Antibody Fv design against an acyl carrier protein

The target is an acyl carrier protein from Vallitalea: MENMEIEKKVISIVEDYLDDENIEINKESNLRVDTGINSMVLISMILKFEDTFMITIDDDDIPKMITVNDIVTYIGEKLN

The starting Fv, numbered sequentially along each chain: VH: EVKLQESGPSLVKPSQTLSLTCSVTGDSVTKQFLSWIRQFPGNRLEYMGFVDYDNVSIYNPSLKSRISITRDTSKNQYYLDLNSVTTEDTAVYYCANLNYDYWGQGTTVTVSS VL: DIELTQSPATLSVTPGNSVSISCRASQSVENLWEERQLFWYQQKSHESPRLLIKYASERDSGIPSRFSGSGSGTDFTLSINSVETEDLAVYFCQQDYFYPITFGGGTKLEIK

In silico complex, binder last:
């Protein structure tokens, strides 16, 4: 799966978890501060990434995912 | 402005299931994420869990086998079921929004014979 | 689970004086971008908790400037400058670094 396709799917999923429809998301967006997503919502979103990409995300790696691009890079590495 | 209201029985017998409802007004239900939080005598707060917009529930591991949090989008309502209660489950039960800046008034539940 | 320890459990203060409440986390609640996932709440008698401070130091909308937060890593402080009688409450810290969300045990502020 190409990196651009991964990015589009990740952004679409993040947008589904936003409370404020006026928030614009791109690969530089901060998953917590720019979106208001809390740690519990992050876990449910991680489960969505696991199901969408058919991967396993290690709990120890979750705190390292600060931006959208961090998630995209992580998923890209897991798929290779 | 979002308004949260907890409702349910104030007294539950040990070994029974505690069932509570949180009614939400003043917002769209499709993306409203609500958490349940309880406060024991002596002030200790415990986060219980939430359900997301897609009906995926995330629970505090301390409650994992006893708790169910669900929602009904058509009724703008969220539900808490806590199975096999004991007197240690006596608490004030709150629902709260995603960022915990809107809390319901809470409902007191006593577990007693 | 990330444990939060508040001290002291109870404070007694004369109006006009200042107080500080400590919250210590069992592990850092600060991410790699130094974002501090630590929050403070006020709960008056017979009321639900009210959010005071976000991200360790940012006052929520409508919170008086006499409330301030500081700290980093594992050690955080809520300061109330020139305490007023309306500040009688229990104060809680809360972390949102990693699930499950956890709260401190509370600090009761009493007015002399």
């Amino acid at each position: 799966m190409e990196n651009m396709e991964i990015e589009k799917k990740v952004i679409s999923i993040v947008e589904d978890y936003l409370d404020d429809e006026n928030i614009e998301i791109n690969k530089e967006s901060n998953l917590r501060v720019d979106t208001g997503i809390n740690s519990m919502v992050l876990i449910s979103m991680i489960l969505k990434f696991e199901d969408t990409f058919m991967i396993t995300i290690d709990d120890d790696d979750i705190p390292k995912m600060i931006t959208v691009n961090d998630i995209v890079t992580y998923i890209g590495e897991k798929l290779n | 402005e979002v308004k949260l209201q907890e409702s349910g029985p104030s007294l539950v017998k040990p070994s029974q299931t505690l069932s509570l409802t949180c009614s939400v007004t003043g917002d769209s239900v499709t993306k409203q994420f609500l958490s349940w939080i309880r406060q024991f005598p002596g002030n200790r707060l415990e986060y219980m869990g939430f359900v997301d917009y897609d009906n995926v529930s995330i629970y505090n591991p301390s409650l994992k086998s006893r708790i169910s949090i669900t929602r009904d989008t058509s009724k703008n309502q969220y539900y808490l079921d806590l199975n096999s209660v004991t007197t240690e489950d006596t608490a004030v039960y709150y629902c709260a929004n995603l960022n915990y800046d809107y809390w319901g008034q809470g409902t007191t539940v006593t577990v007693s014979s | 689970d990330i444990e939060l320890t508040q001290s002291p459990a109870t404070l007694s203060v004369t109006p006009g004086n200042s107080v500080s409440i400590s919250c210590r986390a069992s592990q850092s609640v600060e991410n790699l971008w130094e974002e501090r996932q630590l929050f403070w709440y006020q709960q008056k008698s017979h009321e639900s908790p009210r959010l005071l401070i976000k991200y360790a130091s940012e006052r929520d909308s409508g919170i008086p400037s006499r409330f301030s937060g500081s700290g980093s890593g594992t050690d955080f402080t809520l300061s109330i400058n020139s305490v007023e009688t309306e500040d009688l409450a229990v104060y809680f810290c809360q972390q949102d670094y990693f699930y499950p969300i956890t709260f401190g045990g509370g600090t009761k502020l009493e007015i002399k």

All structures and outcomes here are computed predictions, not experimental measurements.

1. The first candidate is heavy Y53H/light E35D. Heavy Y53, in CDR-H2, rests against target D16 and Y17, while light E35, in CDR-L1, hydrogen-bonds to target N30 and touches V33. The result is a predicted gain, and the candidate becomes the parent sequence. The histidine keeps target Y17, the aspartate keeps V33, and heavy K31 now reaches target D19. Shorter side chains may fit these edges better, but neither swap can be credited alone.

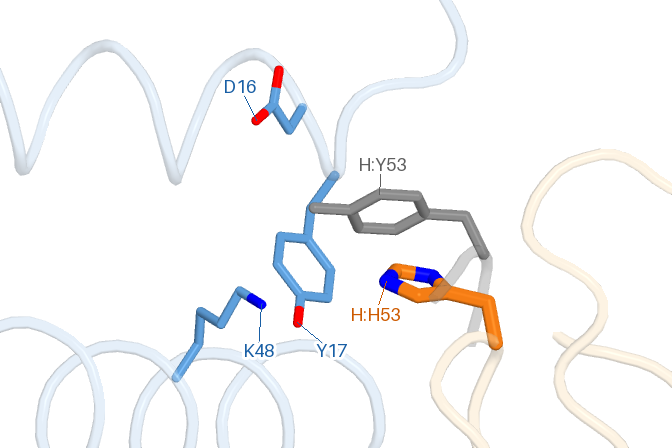
Heavy Y53H beside target D16, Y17 and K48, with the old side chain gray, the new one orange and the target blue. Only one of the repeated predictions is pictured each time, with dashes for its possible hydrogen bonds; some don't hold up in repeat predictions, and the text doesn't count them.

2. In light L32D/Q37L, both in CDR-L1, L32 only grazes target I66, and Q37 hydrogen-bonds to and lies against target R32. By the model, this candidate is more likely to bind, and it replaces the parent sequence. The aspartate still grazes target I66, and the leucine keeps the R32 contact without the hydrogen bond. The pose shifts, bringing heavy F50 onto target V41 and heavy D52 onto Y17, so the benefit may come from reseating the whole Fv.

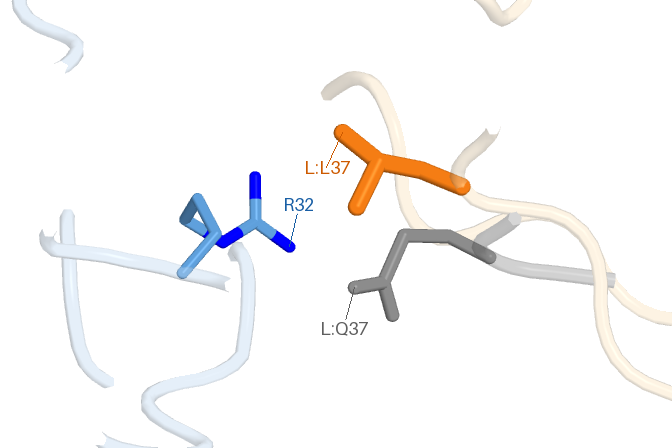
Light Q37L beside target R32.

3. Heavy F33L/V56T alters F33 in CDR-H1, which covers target Y17 and V41, and V56 in CDR-H2, which brushes target L47. The predicted effect is neutral, so the parent sequence stays. The leucine makes only slight contact with target Y17, as does the threonine with S44 and L47. A smaller hydrophobic residue appears tolerable at heavy 33, at least in this pairing.

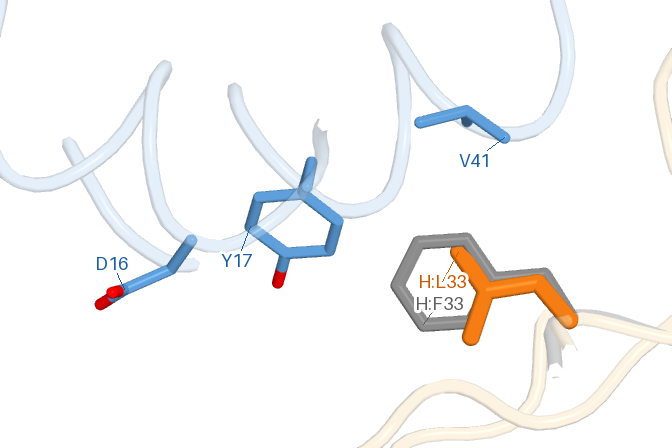
Heavy F33L with target D16, Y17 and V41.

4. Next comes light D35M/D96Y. In the parent sequence, light D35 hydrogen-bonds to target N30 and touches V33. Light D96, in CDR-L3, forms a salt bridge with target R32, lies against N38, and hydrogen-bonds to both the side chain and backbone of S39 at the start of a helix. The pair is computed to be strongly unfavorable and is dropped. No reliable pose emerges, so the new contacts are unknown. Replacing small carboxylates with bulky neutral groups plausibly disrupts the polar anchoring.

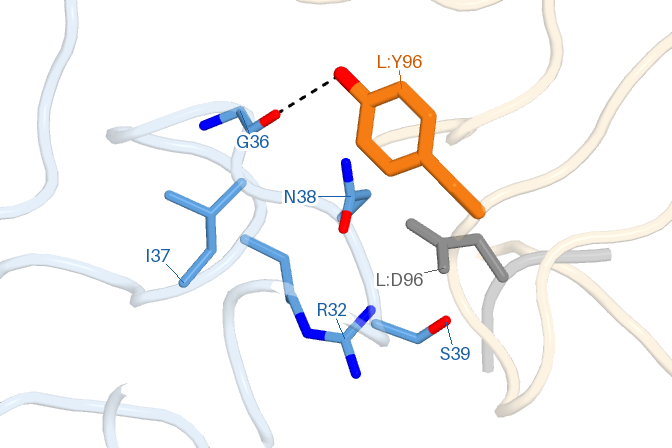
Light D96Y with target R32, G36, I37, N38 and S39.

5. Light N31G/D35P/Y55R changes N31, which touches target I66, and D35, the partner of target N30 and V33. It also changes Y55 in CDR-L2, which lies on target V33 and hydrogen-bonds to the R32 backbone. A large predicted loss follows, leaving the parent sequence in place. The proline still touches target V33, but the glycine and arginine find no lasting partner, and the pose shifts. Altered CDR-L1 flexibility and a positive charge near target R32 are both possible causes.

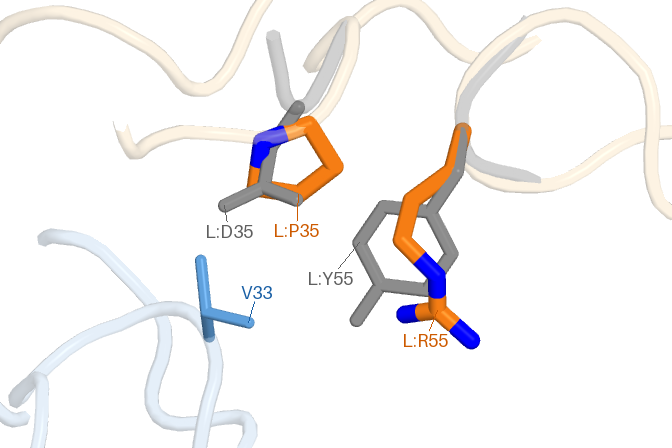
Light D35P and Y55R near target V33, with the parent overlaid on the candidate's pose.

6. Light D96G/Y99D acts on CDR-L3. D96 holds target R32 and S39, while Y99 lies across target S39, M40 and I43 and hydrogen-bonds to D59. The candidate is much less likely to bind, by the model, and is set aside. The glycine retains only a backbone hydrogen bond with target S39, and the new aspartate touches only I43. The loop probably suffers both from losing its salt bridge and from placing a charge against a hydrophobic helix face.

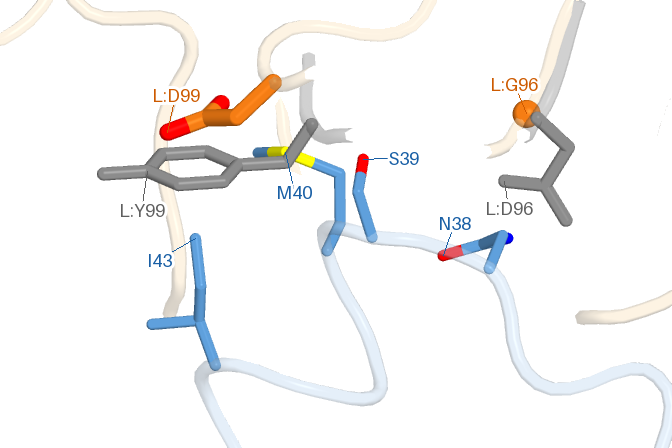
Light D96G and Y99D near target N38, S39, M40 and I43, with the parent overlaid on the candidate's pose.

7. Heavy T30S/light Y97A involves a CDR-H1 threonine with no persistent target contact and a CDR-L3 tyrosine that rests on target P63. This is computed to be unfavorable and is not kept. Neither new residue holds the target, and neighboring light F98 and Y99 lose contacts with target I62 and D59, respectively. Aromatic rings stack well on proline, which makes the light swap the likelier cause.

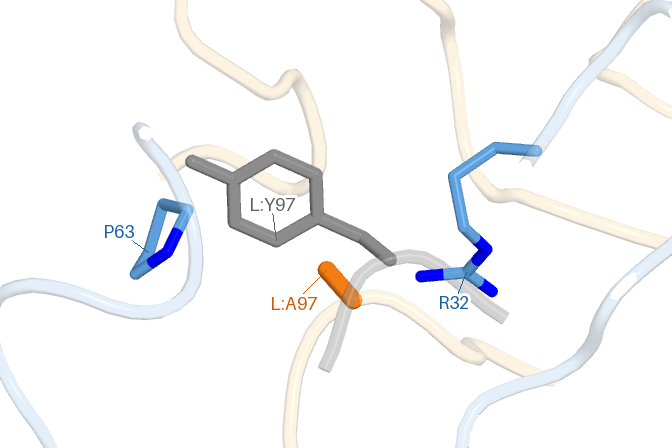
Light Y97A with target R32 and P63.

8. With light Y55D/D96F, the swaps fall on two partners of target R32: Y55 bonds to its backbone, and D96 pairs with its charge. The outcome is a large predicted loss, and the parent sequence stands. The new aspartate makes no stable contact. The phenylalanine touches target N38 and M40 and keeps backbone bonding to S39, but the pose shifts. Added hydrophobic contact apparently cannot make up for releasing target R32.

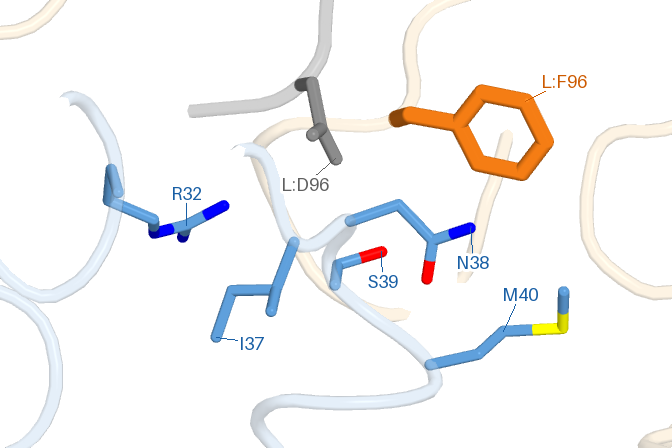
Light D96F with target R32, I37, N38, S39 and M40.

9. The next candidate is heavy K31H/D54Y/light D96H. Heavy K31 bonds to the backbone of target D16, heavy D54 sits near that same acid while forming a salt bridge with K48, and light D96 bridges to target R32. By the model, binding is far less likely, and the swaps are discarded. Heavy H31 lets go of the target, heavy Y54 contacts target D16, Y17 and K48, and light H96 hydrogen-bonds to R32. Both salt bridges are gone, suggesting that neutral contacts substitute poorly for charge pairing here.

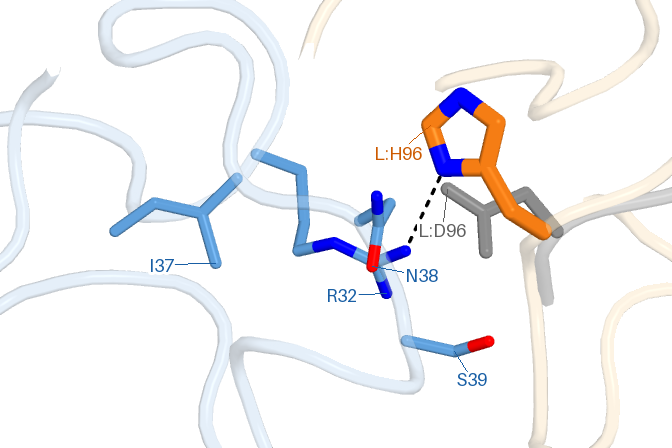
Light D96H with target R32, I37, N38 and S39.

10. Light W33Y/D35V returns to CDR-L1, where W33 covers target I66 and T67 and D35 meets target N30 and V33. The pair brings a predicted loss and is not carried forward. The tyrosine covers the same residues as the tryptophan. The valine keeps target V33 but has no side-chain group to bond with N30, which may account for the result.

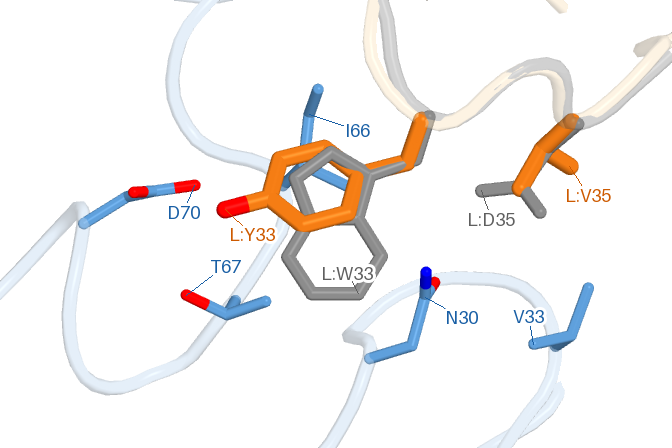
Light W33Y and D35V with target N30, V33, I66, T67 and D70.

11. In heavy F33S/light L37F, the old phenylalanine lies on target Y17 and V41, and the old leucine lies on target R32. The combination is computed to be unfavorable, so the parent sequence is retained. The serine loses hold of the target. The new phenylalanine still touches target R32, though light Y55 no longer bonds to that residue's backbone. Since leucine is tolerated at heavy 33 in candidate 3, serine may be too small and polar, but crowding at light 37 could also contribute.

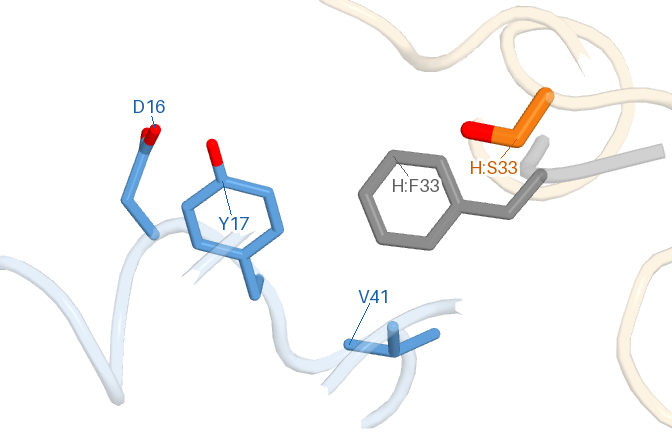
Heavy F33S with target D16, Y17 and V41.

12. Heavy L98R/light W33Y/I101V spans three loops. Heavy L98, in CDR-H3, touches target D19 and V41 and bonds to N38 through its backbone. Light W33 covers target I66 and T67, and light I101, in CDR-L3, touches target N38 and M40. The candidate shows a predicted gain and becomes the parent sequence. The arginine forms a salt bridge with target D19, hydrogen-bonds to the Y17 and G36 backbones, and runs along M40 and V41. The tyrosine adds a hydrogen bond to target D70, while the valine merely skims S39. Arginine, with its nonpolar stem and charged tip, suits this mixed site and is the likeliest contributor, though it is not tested alone.

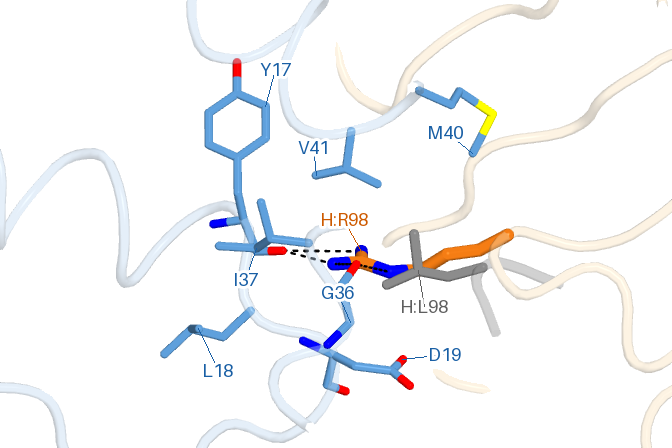
Heavy L98R with target Y17, L18, D19, G36, I37, M40 and V41.

13. Heavy F50G/D52Y modifies CDR-H2, where F50 lies on target M40, I43 and S44 and D52 hydrogen-bonds to S44. The model predicts essentially no change, and the parent sequence stays. The glycine has no lasting contact, but the tyrosine rests on target Y17 and bonds to the D16 backbone, while heavy Y47 and I58 pick up target M40. These new contacts may offset the missing ring.

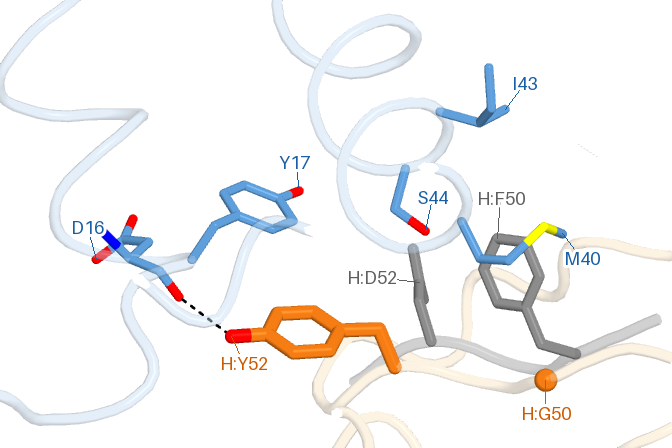
Heavy D52Y and F50G with target D16, Y17, M40, I43 and S44.

14. In heavy D52E/light Y33F/Y99M, heavy D52 starts out bonded to target S44. Light Y33 covers target I66 and T67 and bonds to D70, and light Y99 spans target S39, M40 and I43. The set is computed to be highly unfavorable and is dropped. The glutamate bonds to target Y17 as well as S44, but the phenylalanine loses D70 and the methionine loses S39. The missing hydroxyl at light 33 and the missing ring at light 99 may each matter.

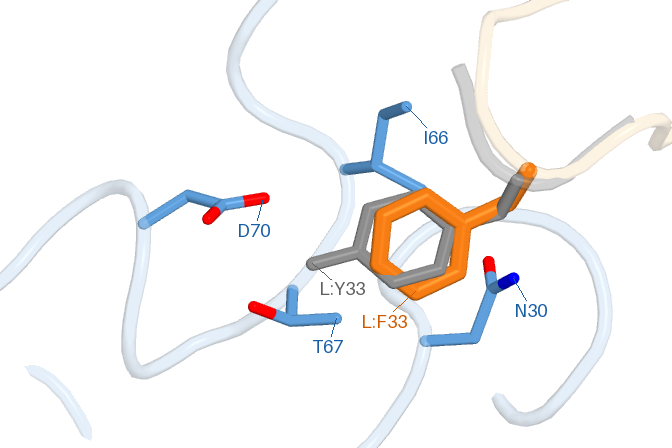
Light Y33F with target N30, I66, T67 and D70.

15. Light Y97P/Y99L replaces the CDR-L3 tyrosines that lie on target P63 and on target S39, M40 and I43, respectively. The predicted loss is large, and the parent sequence is unchanged. The proline only brushes target S39, and the leucine misses M40. Farther away, heavy R98 loses its salt bridge with target D19, which suggests that these rings help seat the entire Fv.

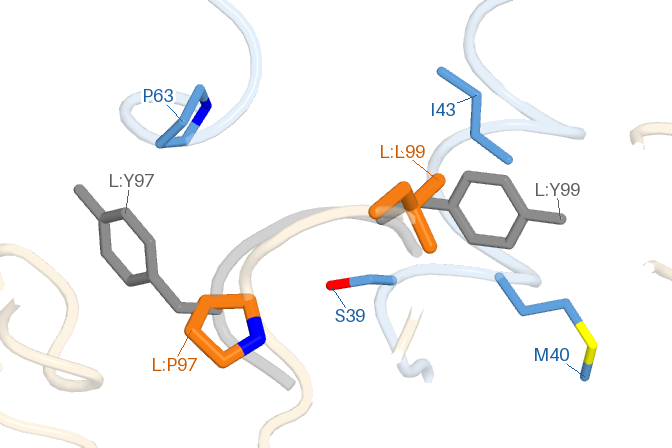
Light Y99L and Y97P with target S39, M40, I43 and P63.

16. Heavy R98G/light D32E/F98V alters the arginine that pairs with target D19, an aspartate that skims target K64 and I66, and a CDR-L3 phenylalanine on target D59 and P63. This candidate is less likely to bind, by the model, and is not adopted. The glycine keeps only the backbone bond to target N38, the glutamate remains peripheral, and the valine retains P63 alone. Losing the arginine's network is the probable main cost, although the smaller residue at light 98 may add to it.

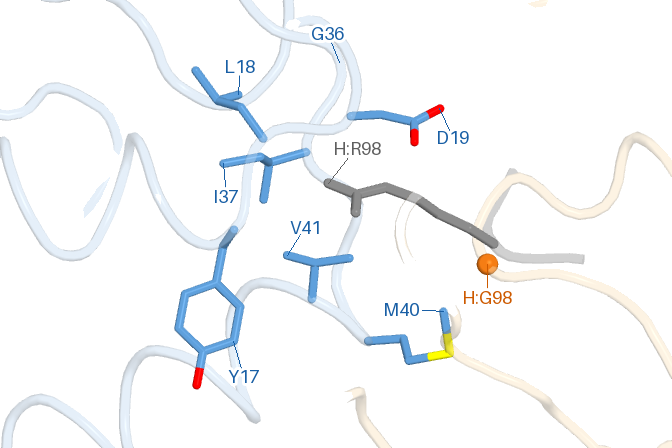
Heavy R98G with target Y17, L18, D19, G36, I37, M40 and V41.

The best design overall is candidate 12, which carries heavy Y53H/L98R and light L32D/W33Y/E35D/Q37L/I101V. It has a confidently modelled interface and a large predicted gain over the starting Fv.

Its sequence is: VH: EVKLQESGPSLVKPSQTLSLTCSVTGDSVTKQFLSWIRQFPGNRLEYMGFVDHDNVSIYNPSLKSRISITRDTSKNQYYLDLNSVTTEDTAVYYCANRNYDYWGQGTTVTVSS VL: DIELTQSPATLSVTPGNSVSISCRASQSVENDYEDRLLFWYQQKSHESPRLLIKYASERDSGIPSRFSGSGSGTDFTLSINSVETEDLAVYFCQQDYFYPVTFGGGTKLEIK

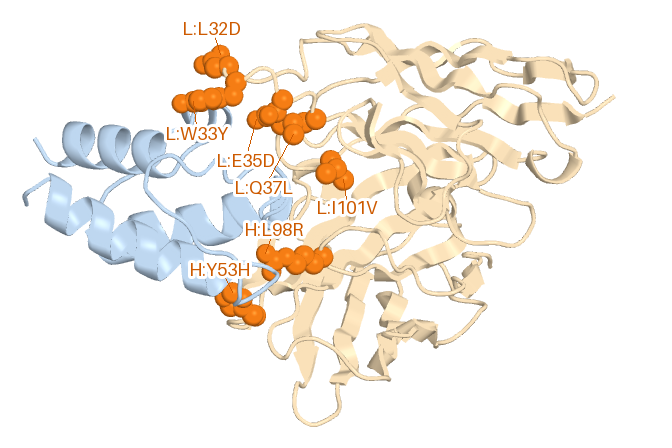
The whole final complex, with the target pale blue, the binder pale orange and the side chains that differ from the start as orange spheres.

For this target, the predictions favor charged anchors around a hydrophobic helix face, although every swap is judged in combination with others. The anchors are aspartate at light 96, facing target R32 and S39, and arginine at heavy 98, facing target D19 and nearby backbone carbonyls. Aspartate at heavy 54 for target K48 and at light 35 for target N30 appears to support them. Aromatic rings are favored at light 97 and 98 over target P63, and at light 99 over target M40 and I43. Heavy 33 seems to need a hydrophobic side chain toward target Y17 and V41, and tyrosine at light 33 can cover target I66 while bonding to D70. Heavy 50 and 52 show some freedom when changed together.

The predictions argue against replacing light D96 or Y99, since every candidate that does so incurs a large computed loss. They also disfavor shrinking light Y97 or heavy R98, putting a nonpolar residue at light 35, and exchanging light Y55 for a charged one.